# A minibinder against a Streptomyces M10 metallopeptidase

The target is a peptidase M10 metallopeptidase domain-containing protein from Streptomyces.

Target sequence: MGGETESKGNSAVDDGEIRWTDNTAYDDARKYAISTWQYSGSKIKIVADSALTSNDVEFKDANLGTRATDPLGRYERHGSFGATDYIIFNKQKLAGASKDRLRYVALHELGHALGLCHKSDTVVSLMWKTAPSPGYEITWIPDVDKTSYKKLWG

Starting binder sequence: QEYDIEFKVLGVENGKKVVRVHLVRYVNGKKEEKIVFFVPGKKDMTDEELYKKLEKLVKEHIKKGPEDLFQKID

Backbone model:
Amino acid sequence: MGGETESKGNSAVDDGEIRWTDNTAYDDARKYAISTWQYSGSKIKIVADSALTSNDVEFKDANLGTRATDPLGRYERHGSFGATDYIIFNKQKLAGASKDRLRYVALHELGHALGLCHKSDTVVSLMWKTAPSPGYEITWIPDVDKTSYKKLWG
Amino acid sequence: QEYDIEFKVLGVENGKKVVRVHLVRYVNGKKEEKIVFFVPGKKDMTDEELYKKLEKLVKEHIKKGPEDLFQKID
């Protein structure tokens, strides 16, 4: 599939919100990504879940491998029971990673939660399949990704 | 077996030039290619100045093992 179609159905958005729970050690990255995706003109609120609501996304850390083909992070949809998706930091590859590296990973995976798909190497995007080199992270929302967001959510 | 290196500025975002680096080589007759992204630190460099700086950096990383240049994210 040379390019998945970005859609509301691939997102964790429920009734204009993403409700999240925290199970990651990377608190700065989580807070930064949540704040940065709620830029001026954005429509989707990204709010902490409460005991009385179902969560849409869980931030978590896991061992996803150390090989070149193993990812820095992953967005994972979970099945029919509960519909909780995961934003996963690969703690094996992120050990000792810079603040900006962790922020980039969180931004990328939260982009998937908003329904964005991977983007081609011909445009500037948070959503490349290959992360920028360490020390050169994208820590803002590029115009291409704002355009995708606007198409989905207004 | 050295990589052929190609640079392209994809655009300017948030005051920073974003560069795609395309590395190609052949190992045992098989093509190996990698695409690596740099978002250089801010200075109002021309594309030519930026490519010279990045070429040096990329060649140094290739000497150490190019795996550091490839970082998958899902």
């Amino acid at each position: 599939m040379g390019g998945e179609t970005e859609s509301k159905g691939n997102s964790a958005v429920d009734d204009g919100e993403i409700r999240w729970t925290d199970n990651t050690a990377y608190d700065d990255a989580r807070k930064y990504a949540i704040s940065t995706w709620q830029y001026s003109g954005s429509k989707i609120k990204i709010v902490a879940d409460s005991a009385l609501t179902s969560n849409d996304v869980e931030f978590k850390d896991a061992n996803l491998g150390t090989r070149a083909t193993d990812p820095l992070g992953r967005y994972e949809r979970h099945g029919s029971f509960g519909a909780t998706d995961y934003i996963i930091f690969n703690k094996q590859k992120l050990a000792g990673a810079s603040k900006d590296r962790l922020r980039y990973v969180a931004l990328h995976e939260l982009g998937h939660a908003l329904g964005l798909c991977h983007k081609s190497d011909t445009v500037v995007s948070l959503m490349w399949k290959t992360a920028p080199s360490p020390g050169y992270e994208i820590t803002w929302i590029p115009d291409v990704d704002k355009t995708s967001y606007k198409k989905l959510w207004g | 077996q050295e990589y052929d290196i190609e640079f392209k500025v994809l655009g300017v975002e948030n005051g920073k030039k974003v560069v795609r680096v395309h590395l190609v080589r052949y190992v045992n007759g098989k093509k190996e290619e990698k695409i690596v992204f740099f978002v250089p630190g801010k200075k109002d460099m021309t594309d030519e100045e930026l490519y010279k700086k990045l070429e040096k950096l990329v060649k140094e990383h290739i000497k150490k093992g190019p795996e550091d240049l490839f970082q998958k994210i899902d």

All structures and binding outcomes here are computational predictions, and none has been measured.

## The binder's C-terminal tail and third strand

What does G65S/F70A do, given that binder loop residue Gly65 has no steady target contact and Phe70 rests on target Thr130?

The modelled interface improves, and this candidate becomes the incumbent, the design on which further substitutions are made. Ser65 makes no steady contact and Ala70 only grazes Thr130, but binder Glu13 and Gln71 gain hydrogen bonds to target Trp140 and Arg101, respectively. Removing the ring may let the tail settle, though either substitution could be responsible.

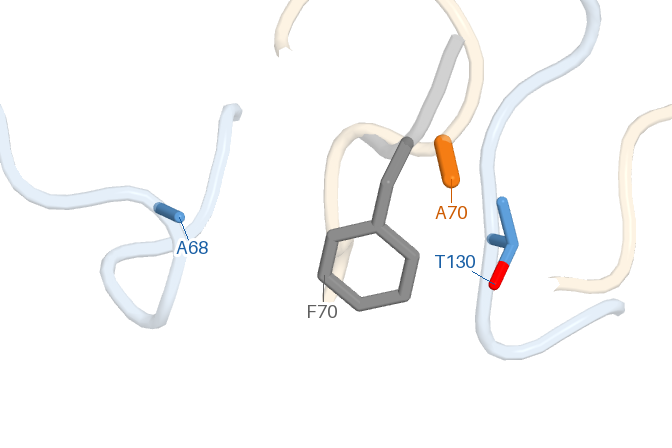
F70A near target Ala68 and Thr130, with the old side chain gray, the new one orange and target residues blue. Only one of the repeated predictions is pictured each time, with dashes for its possible hydrogen bonds; some don't hold up in repeat predictions, and the text doesn't count them.

How does N14K/F37R fare, when binder loop residue Asn14 touches target Trp140 and third-strand Phe37 lies against target Asp121, Trp128, Thr130 and Pro132?

The modelled interface deteriorates sharply. Lys14 still meets Trp140, while Arg37 keeps Trp128 and hydrogen-bonds to Thr130 but loses Asp121 and Pro132. This patch probably suits a ring better than a flexible, charged chain.

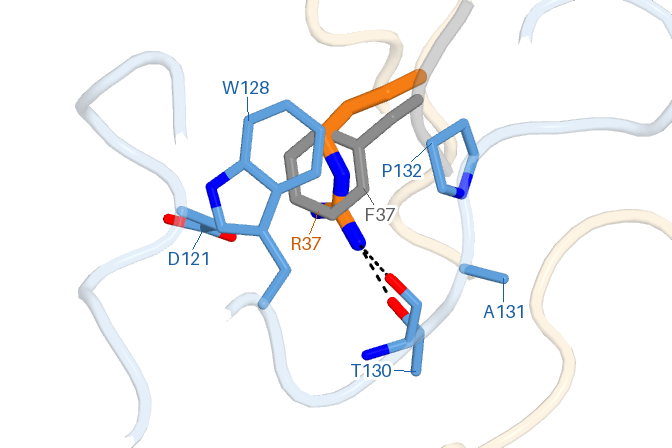
F37R among target Asp121, Trp128, Thr130 and Pro132.

Binder Ile35, on the third strand, touches target Asp121, and Ala70 grazes target Thr130. What follows from I35L/A70S?

The modelled interface deteriorates. Both new residues keep those contacts, but others lapse, including binder Val18 with target Trp128 and binder Val39 with target Trp140. A small shift of the sheet may be the cause.

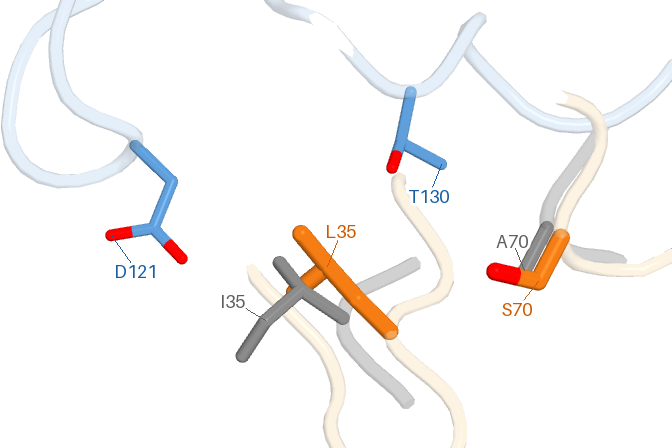
I35L/A70S beside target Asp121 and Thr130.

What about F37W/D74A, which enlarges the ring on target Trp128 and replaces the binder's terminal Asp74, a salt-bridge partner of target Arg74?

Here the modelled interface deteriorates. Trp37 keeps most of the old contacts but loses target Thr130, and Ala74 touches Arg74 without the salt bridge. The missing charge pair is a plausible cost, as is the bulkier ring.

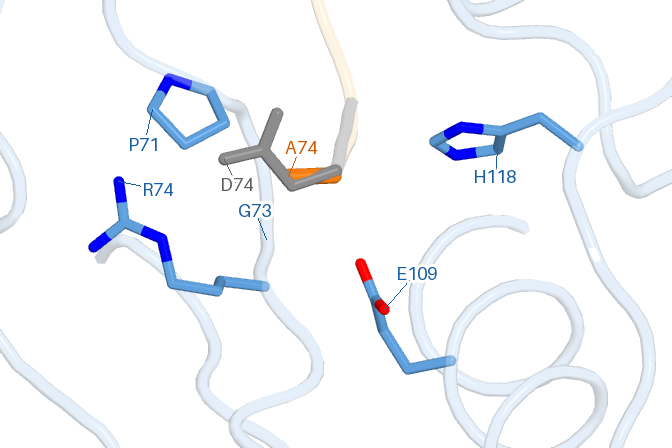
D74A near target Pro71, Gly73 and Arg74.

## The binder's sheet and loops

On the binder's first two strands, Leu10 contacts target Thr122 and Trp128, and Arg20 pairs with target Asp121. What does L10V/R20K do?

It makes the modelled interface deteriorate greatly. Lys20 preserves the salt bridge, but Val10 scarcely reaches the target, and binder Ile35 loses Asp121. Side-chain reach may matter here even when chemistry is conserved.

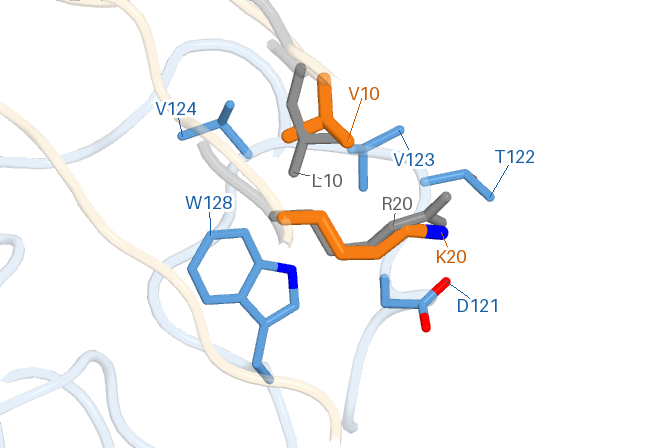
L10V/R20K facing target Asp121, Thr122, Val124 and Trp128.

How does N14M/K72V compare, with binder Asn14 on target Trp140 and Lys72 hydrogen-bonded to target Leu72, backbone to backbone?

The modelled interface is essentially unchanged, so the incumbent stays. Met14 still touches Trp140, and Val72 keeps the bond while adding contact with target Pro71. A main-chain bond can presumably survive a change of side chain.

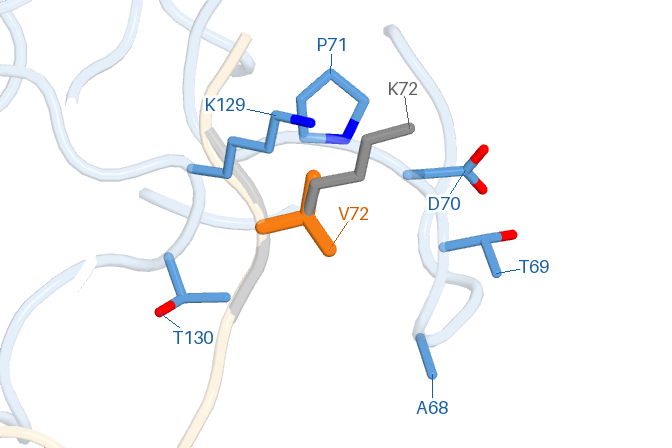
K72V near target Thr69, Asp70 and Pro71.

Binder loop residue Val39 sits against target Tyr136, Glu137 and Trp140, while Gln71 touches target Leu72 and hydrogen-bonds to Arg101. What comes of V39A/Q71V?

The modelled interface deteriorates markedly. Ala39 only brushes Tyr136 and loses its backbone bond there, while Val71 keeps Leu72 but has no side-chain amide for Arg101. Lost packing and lost hydrogen bonding may both contribute.

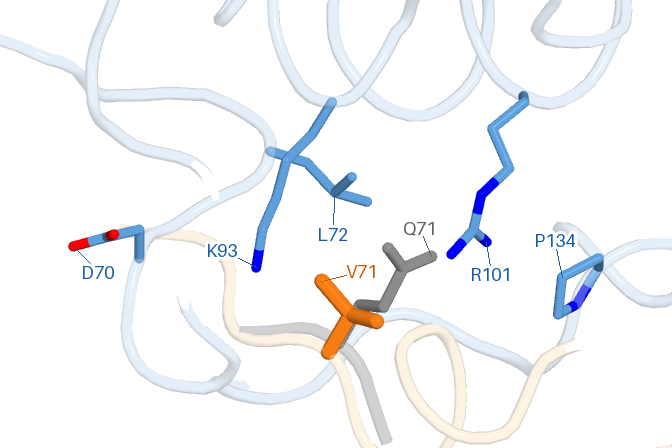
Q71V near target Leu72 and Arg101.

What happens with L10M/A70S, where binder Leu10 meets target Thr122 and Trp128, and Ala70 skims target Thr130?

The modelled interface deteriorates. Met10 adds target Val123 and Val124, and Ser70 stays peripheral, but binder Val18 loses Trp128 and Phe37 loses Thr130. Extra contact at one position may come at its neighbours' expense, although Ser70, common to two setbacks, could also be to blame.

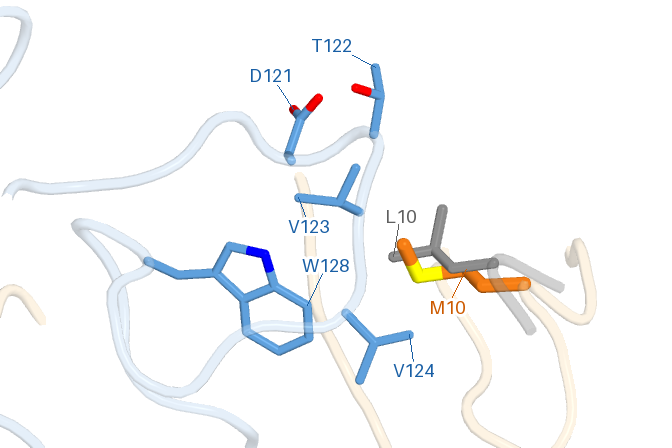
L10M beside target Thr122, Val123, Val124 and Trp128.

Binder Ile73 nestles among target Tyr104, Val105, His108 and Lys129, and Gln71 bonds to target Arg101 and Ala131. How does Q71Y/I73D fare?

The modelled interface deteriorates steeply. Tyr71 loses both bonds and rests on target Thr130. Asp73 hydrogen-bonds to His108 but gives up Tyr104 and Val105 and lies near target Glu109. An acid probably suits this pocket poorly, with its nonpolar lining and nearby negative charge.

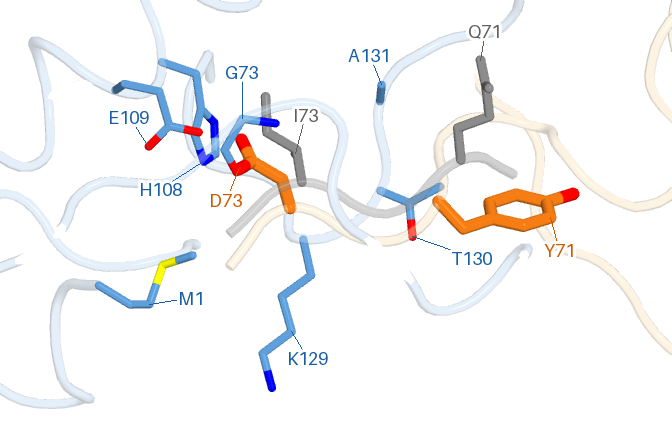
Q71Y/I73D with target His108, Glu109, Lys129 and Thr130.

## The surface around target Val124 and Trp140

What does N14G/V18T do, when binder Asn14 touches target Trp140 and second-strand Val18 contacts target Val124, Trp128 and Trp140?

A large deterioration of the modelled interface follows. Gly14 has no steady contact, and Thr18 keeps only Val124 and Trp128. Binder Val39 also leaves Trp140, suggesting that uncovering this ring is costly.

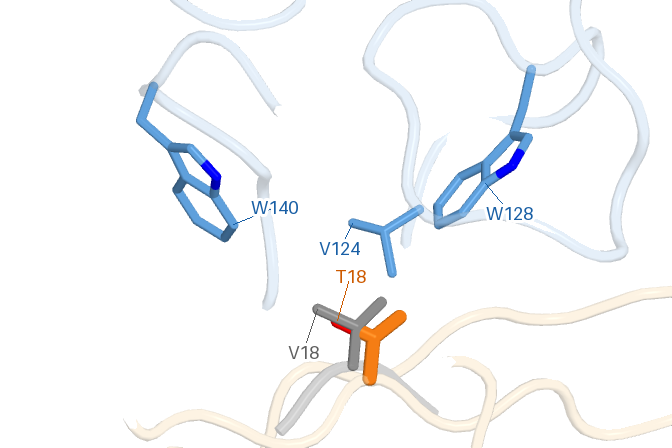
V18T facing target Val124, Trp128 and Trp140.

Binder Gly11, on the first strand, grazes target Val124, and Val39 both touches target Tyr136 and bonds to its backbone. What is the effect of G11M/V39M?

The modelled interface deteriorates severely. Met11 lies against Val124 and Met39 retains its neighbours, but the backbone bond disappears, and binder Leu10 and Val18 lose target Trp128. The added bulk may displace the sheet.

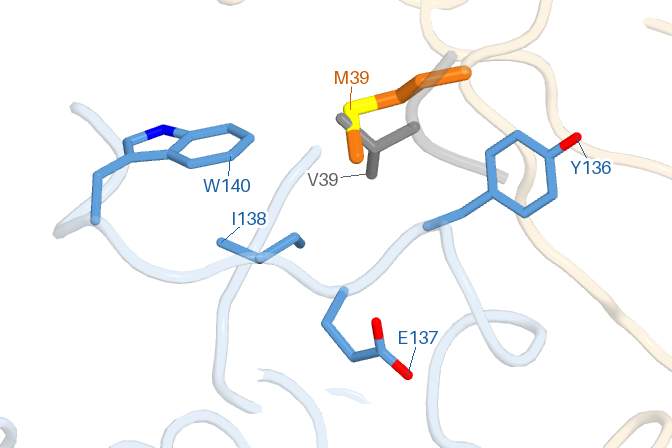
V39M among target Tyr136, Glu137, Ile138 and Trp140.

And what of G11K/V36L, with binder Gly11 just reaching target Val124 and third-strand Val36 just reaching target Ser133?

The modelled interface improves, and both substitutions enter the incumbent. Lys11 forms a salt bridge with target Asp143, while Leu36 remains marginal. The charge pair, which methionine cannot supply, is the likelier explanation, though it is not tested alone.

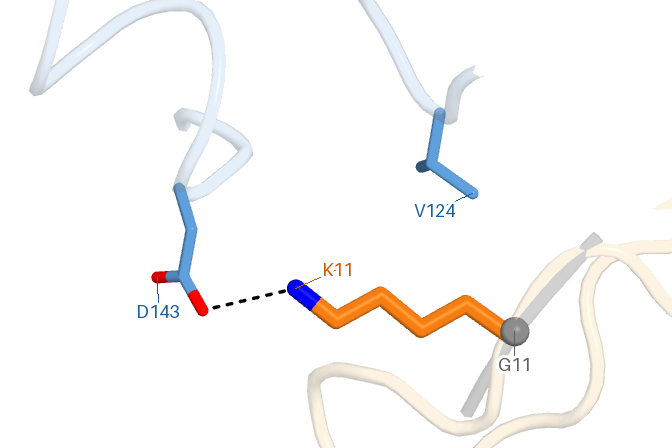
G11K near target Val124 and Asp143.

## The binder's tail, strands and helix

How does N14D/I73Y turn out, replacing binder Asn14 on target Trp140 and Ile73 in the pocket by target Tyr104 and Val105?

The modelled interface deteriorates drastically, and the binder cannot be placed reliably. Tyrosine may be too large for the pocket, but there are no dependable contacts to check this against.

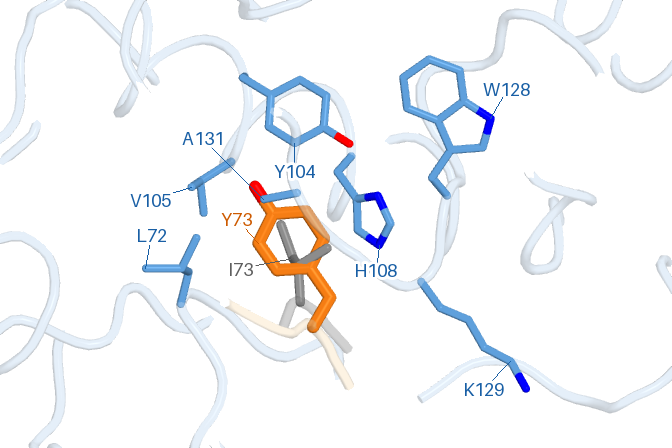
I73Y with target Tyr104, Val105, His108 and Lys129.

Binder Leu10 now touches target Thr122 and Val124, and Phe37 covers target Asp121, Trp128, Thr130 and Pro132. What does L10D/F37E bring?

The modelled interface deteriorates greatly, leaving no trustworthy arrangement of the complex. The two acids probably sacrifice nonpolar packing and may repel Asp121.

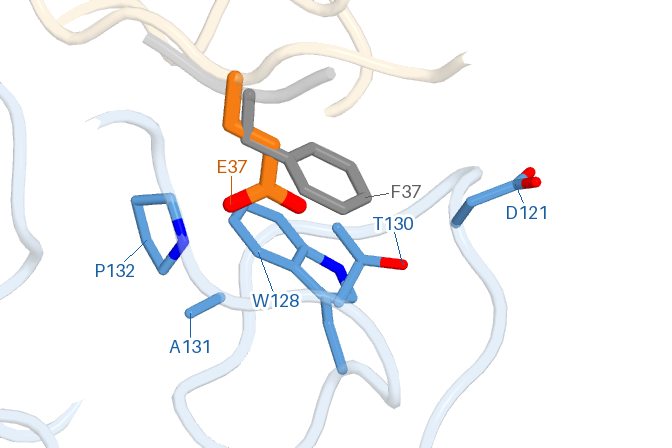
F37E, laid onto the incumbent's pose, near target Asp121, Trp128 and Pro132.

What results from F38W/D74S, given that binder Phe38 lies on target Ser133 and Tyr136, and Asp74 meets target Pro71 and Arg74?

The modelled interface deteriorates sharply. Trp38 keeps the same partners, while Ser74 bonds to the backbone of target Gly73 and Tyr75 but loses Pro71 and Arg74. As with alanine at this position, the absent salt bridge is a likely contributor.

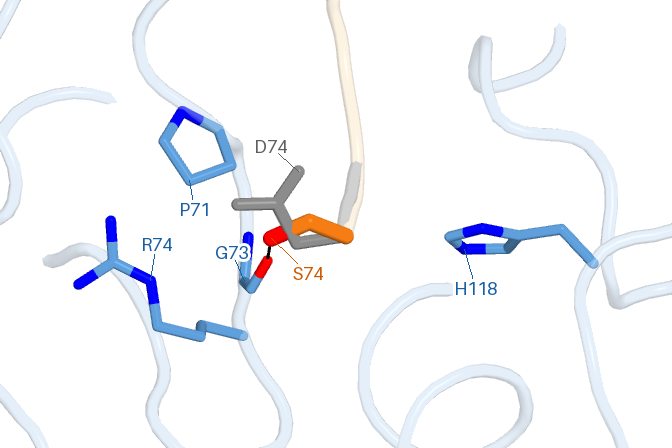
D74S near target Pro71, Gly73 and Arg74.

Binder Val39 and Lys72 make backbone bonds to target Tyr136 and Leu72, respectively. How does V39M/K72H compare?

With this pair the modelled interface deteriorates. His72 keeps its bond and adds target Thr69, Pro71 and Lys129. Met39 reaches target Ile138 but again loses the Tyr136 bond, suggesting that compact valine better preserves the backbone geometry.

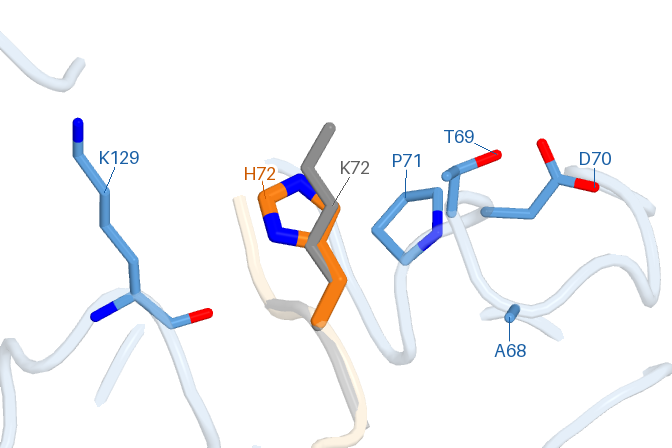
K72H near target Thr69, Pro71 and Lys129.

What does H61S/D68L do, when His61 in the binder's helix has no steady target contact and loop residue Asp68 merely brushes target Pro134?

The modelled interface improves, making this candidate the incumbent. Ser61 and Leu68 are no more engaged than their predecessors, and binder Ile73 trades target Ala131 for Gly73. The contacts do not explain the gain.

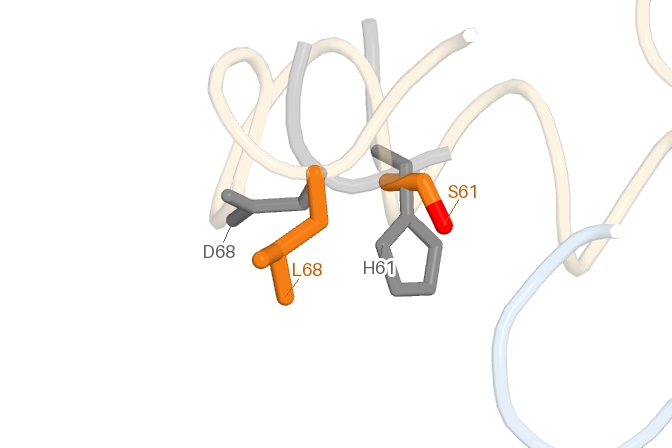
H61S/D68L, with no target residue close enough to be drawn.

Binder helix residue Leu57 leans on target Tyr136, and Ile73 occupies the pocket by target Val105 and His108. What happens with L57F/I73K?

The modelled interface deteriorates severely, with no reliable placement of the binder. Burying lysine's charge is a plausible penalty, though Phe57 could also crowd Tyr136.

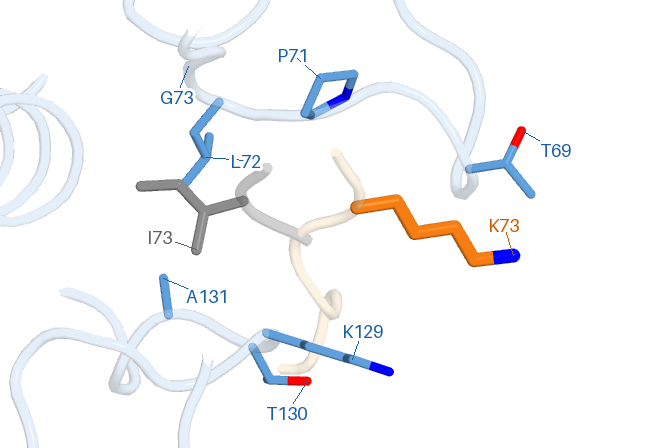
I73K, laid onto the incumbent's pose, near target Leu72, Gly73 and Lys129.

## The whole interface

The best design carries G11K/V36L/H61S/G65S/D68L/F70A. Its modelled interface is greatly improved over the start and is predicted with confidence.

Final binder sequence: QEYDIEFKVLKVENGKKVVRVHLVRYVNGKKEEKILFFVPGKKDMTDEELYKKLEKLVKESIKKSPELLAQKID

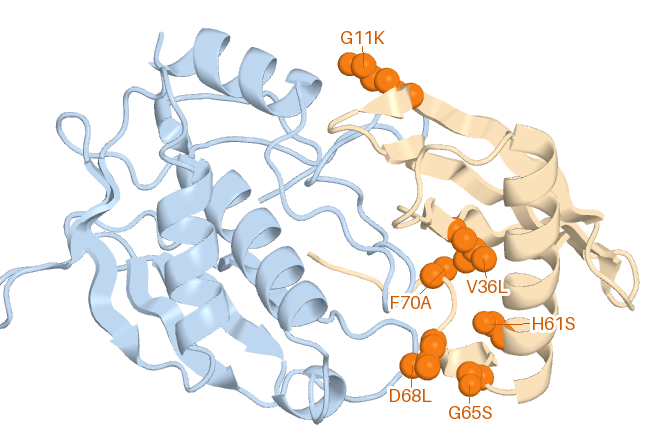
The final complex, with the target pale blue, the binder pale orange and side chains that differ from the start as orange spheres.

Because the substitutions come in pairs, preferences at single positions are inferences. In the binder's tail, the predictions favor isoleucine at 73 for the target's Tyr104, Val105 and His108 pocket, an acid at 74 for target Arg74, and glutamine at 71 for target Arg101. Position 72 appears more tolerant.

Around the binder's sheet, they favor phenylalanine at 37 on target Trp128 and Pro132, leucine at 10, and compact valines at 18 and 39 against target Trp140. They also favor lysine at 11 and arginine at 20, opposite target Asp143 and Asp121.

The predictions argue against charge or a large ring at 73, charge at 37, and a neutral side chain at 74. They also disfavor shortening residue 10, resizing residue 39, and gaining side-chain contact at the price of backbone hydrogen bonds.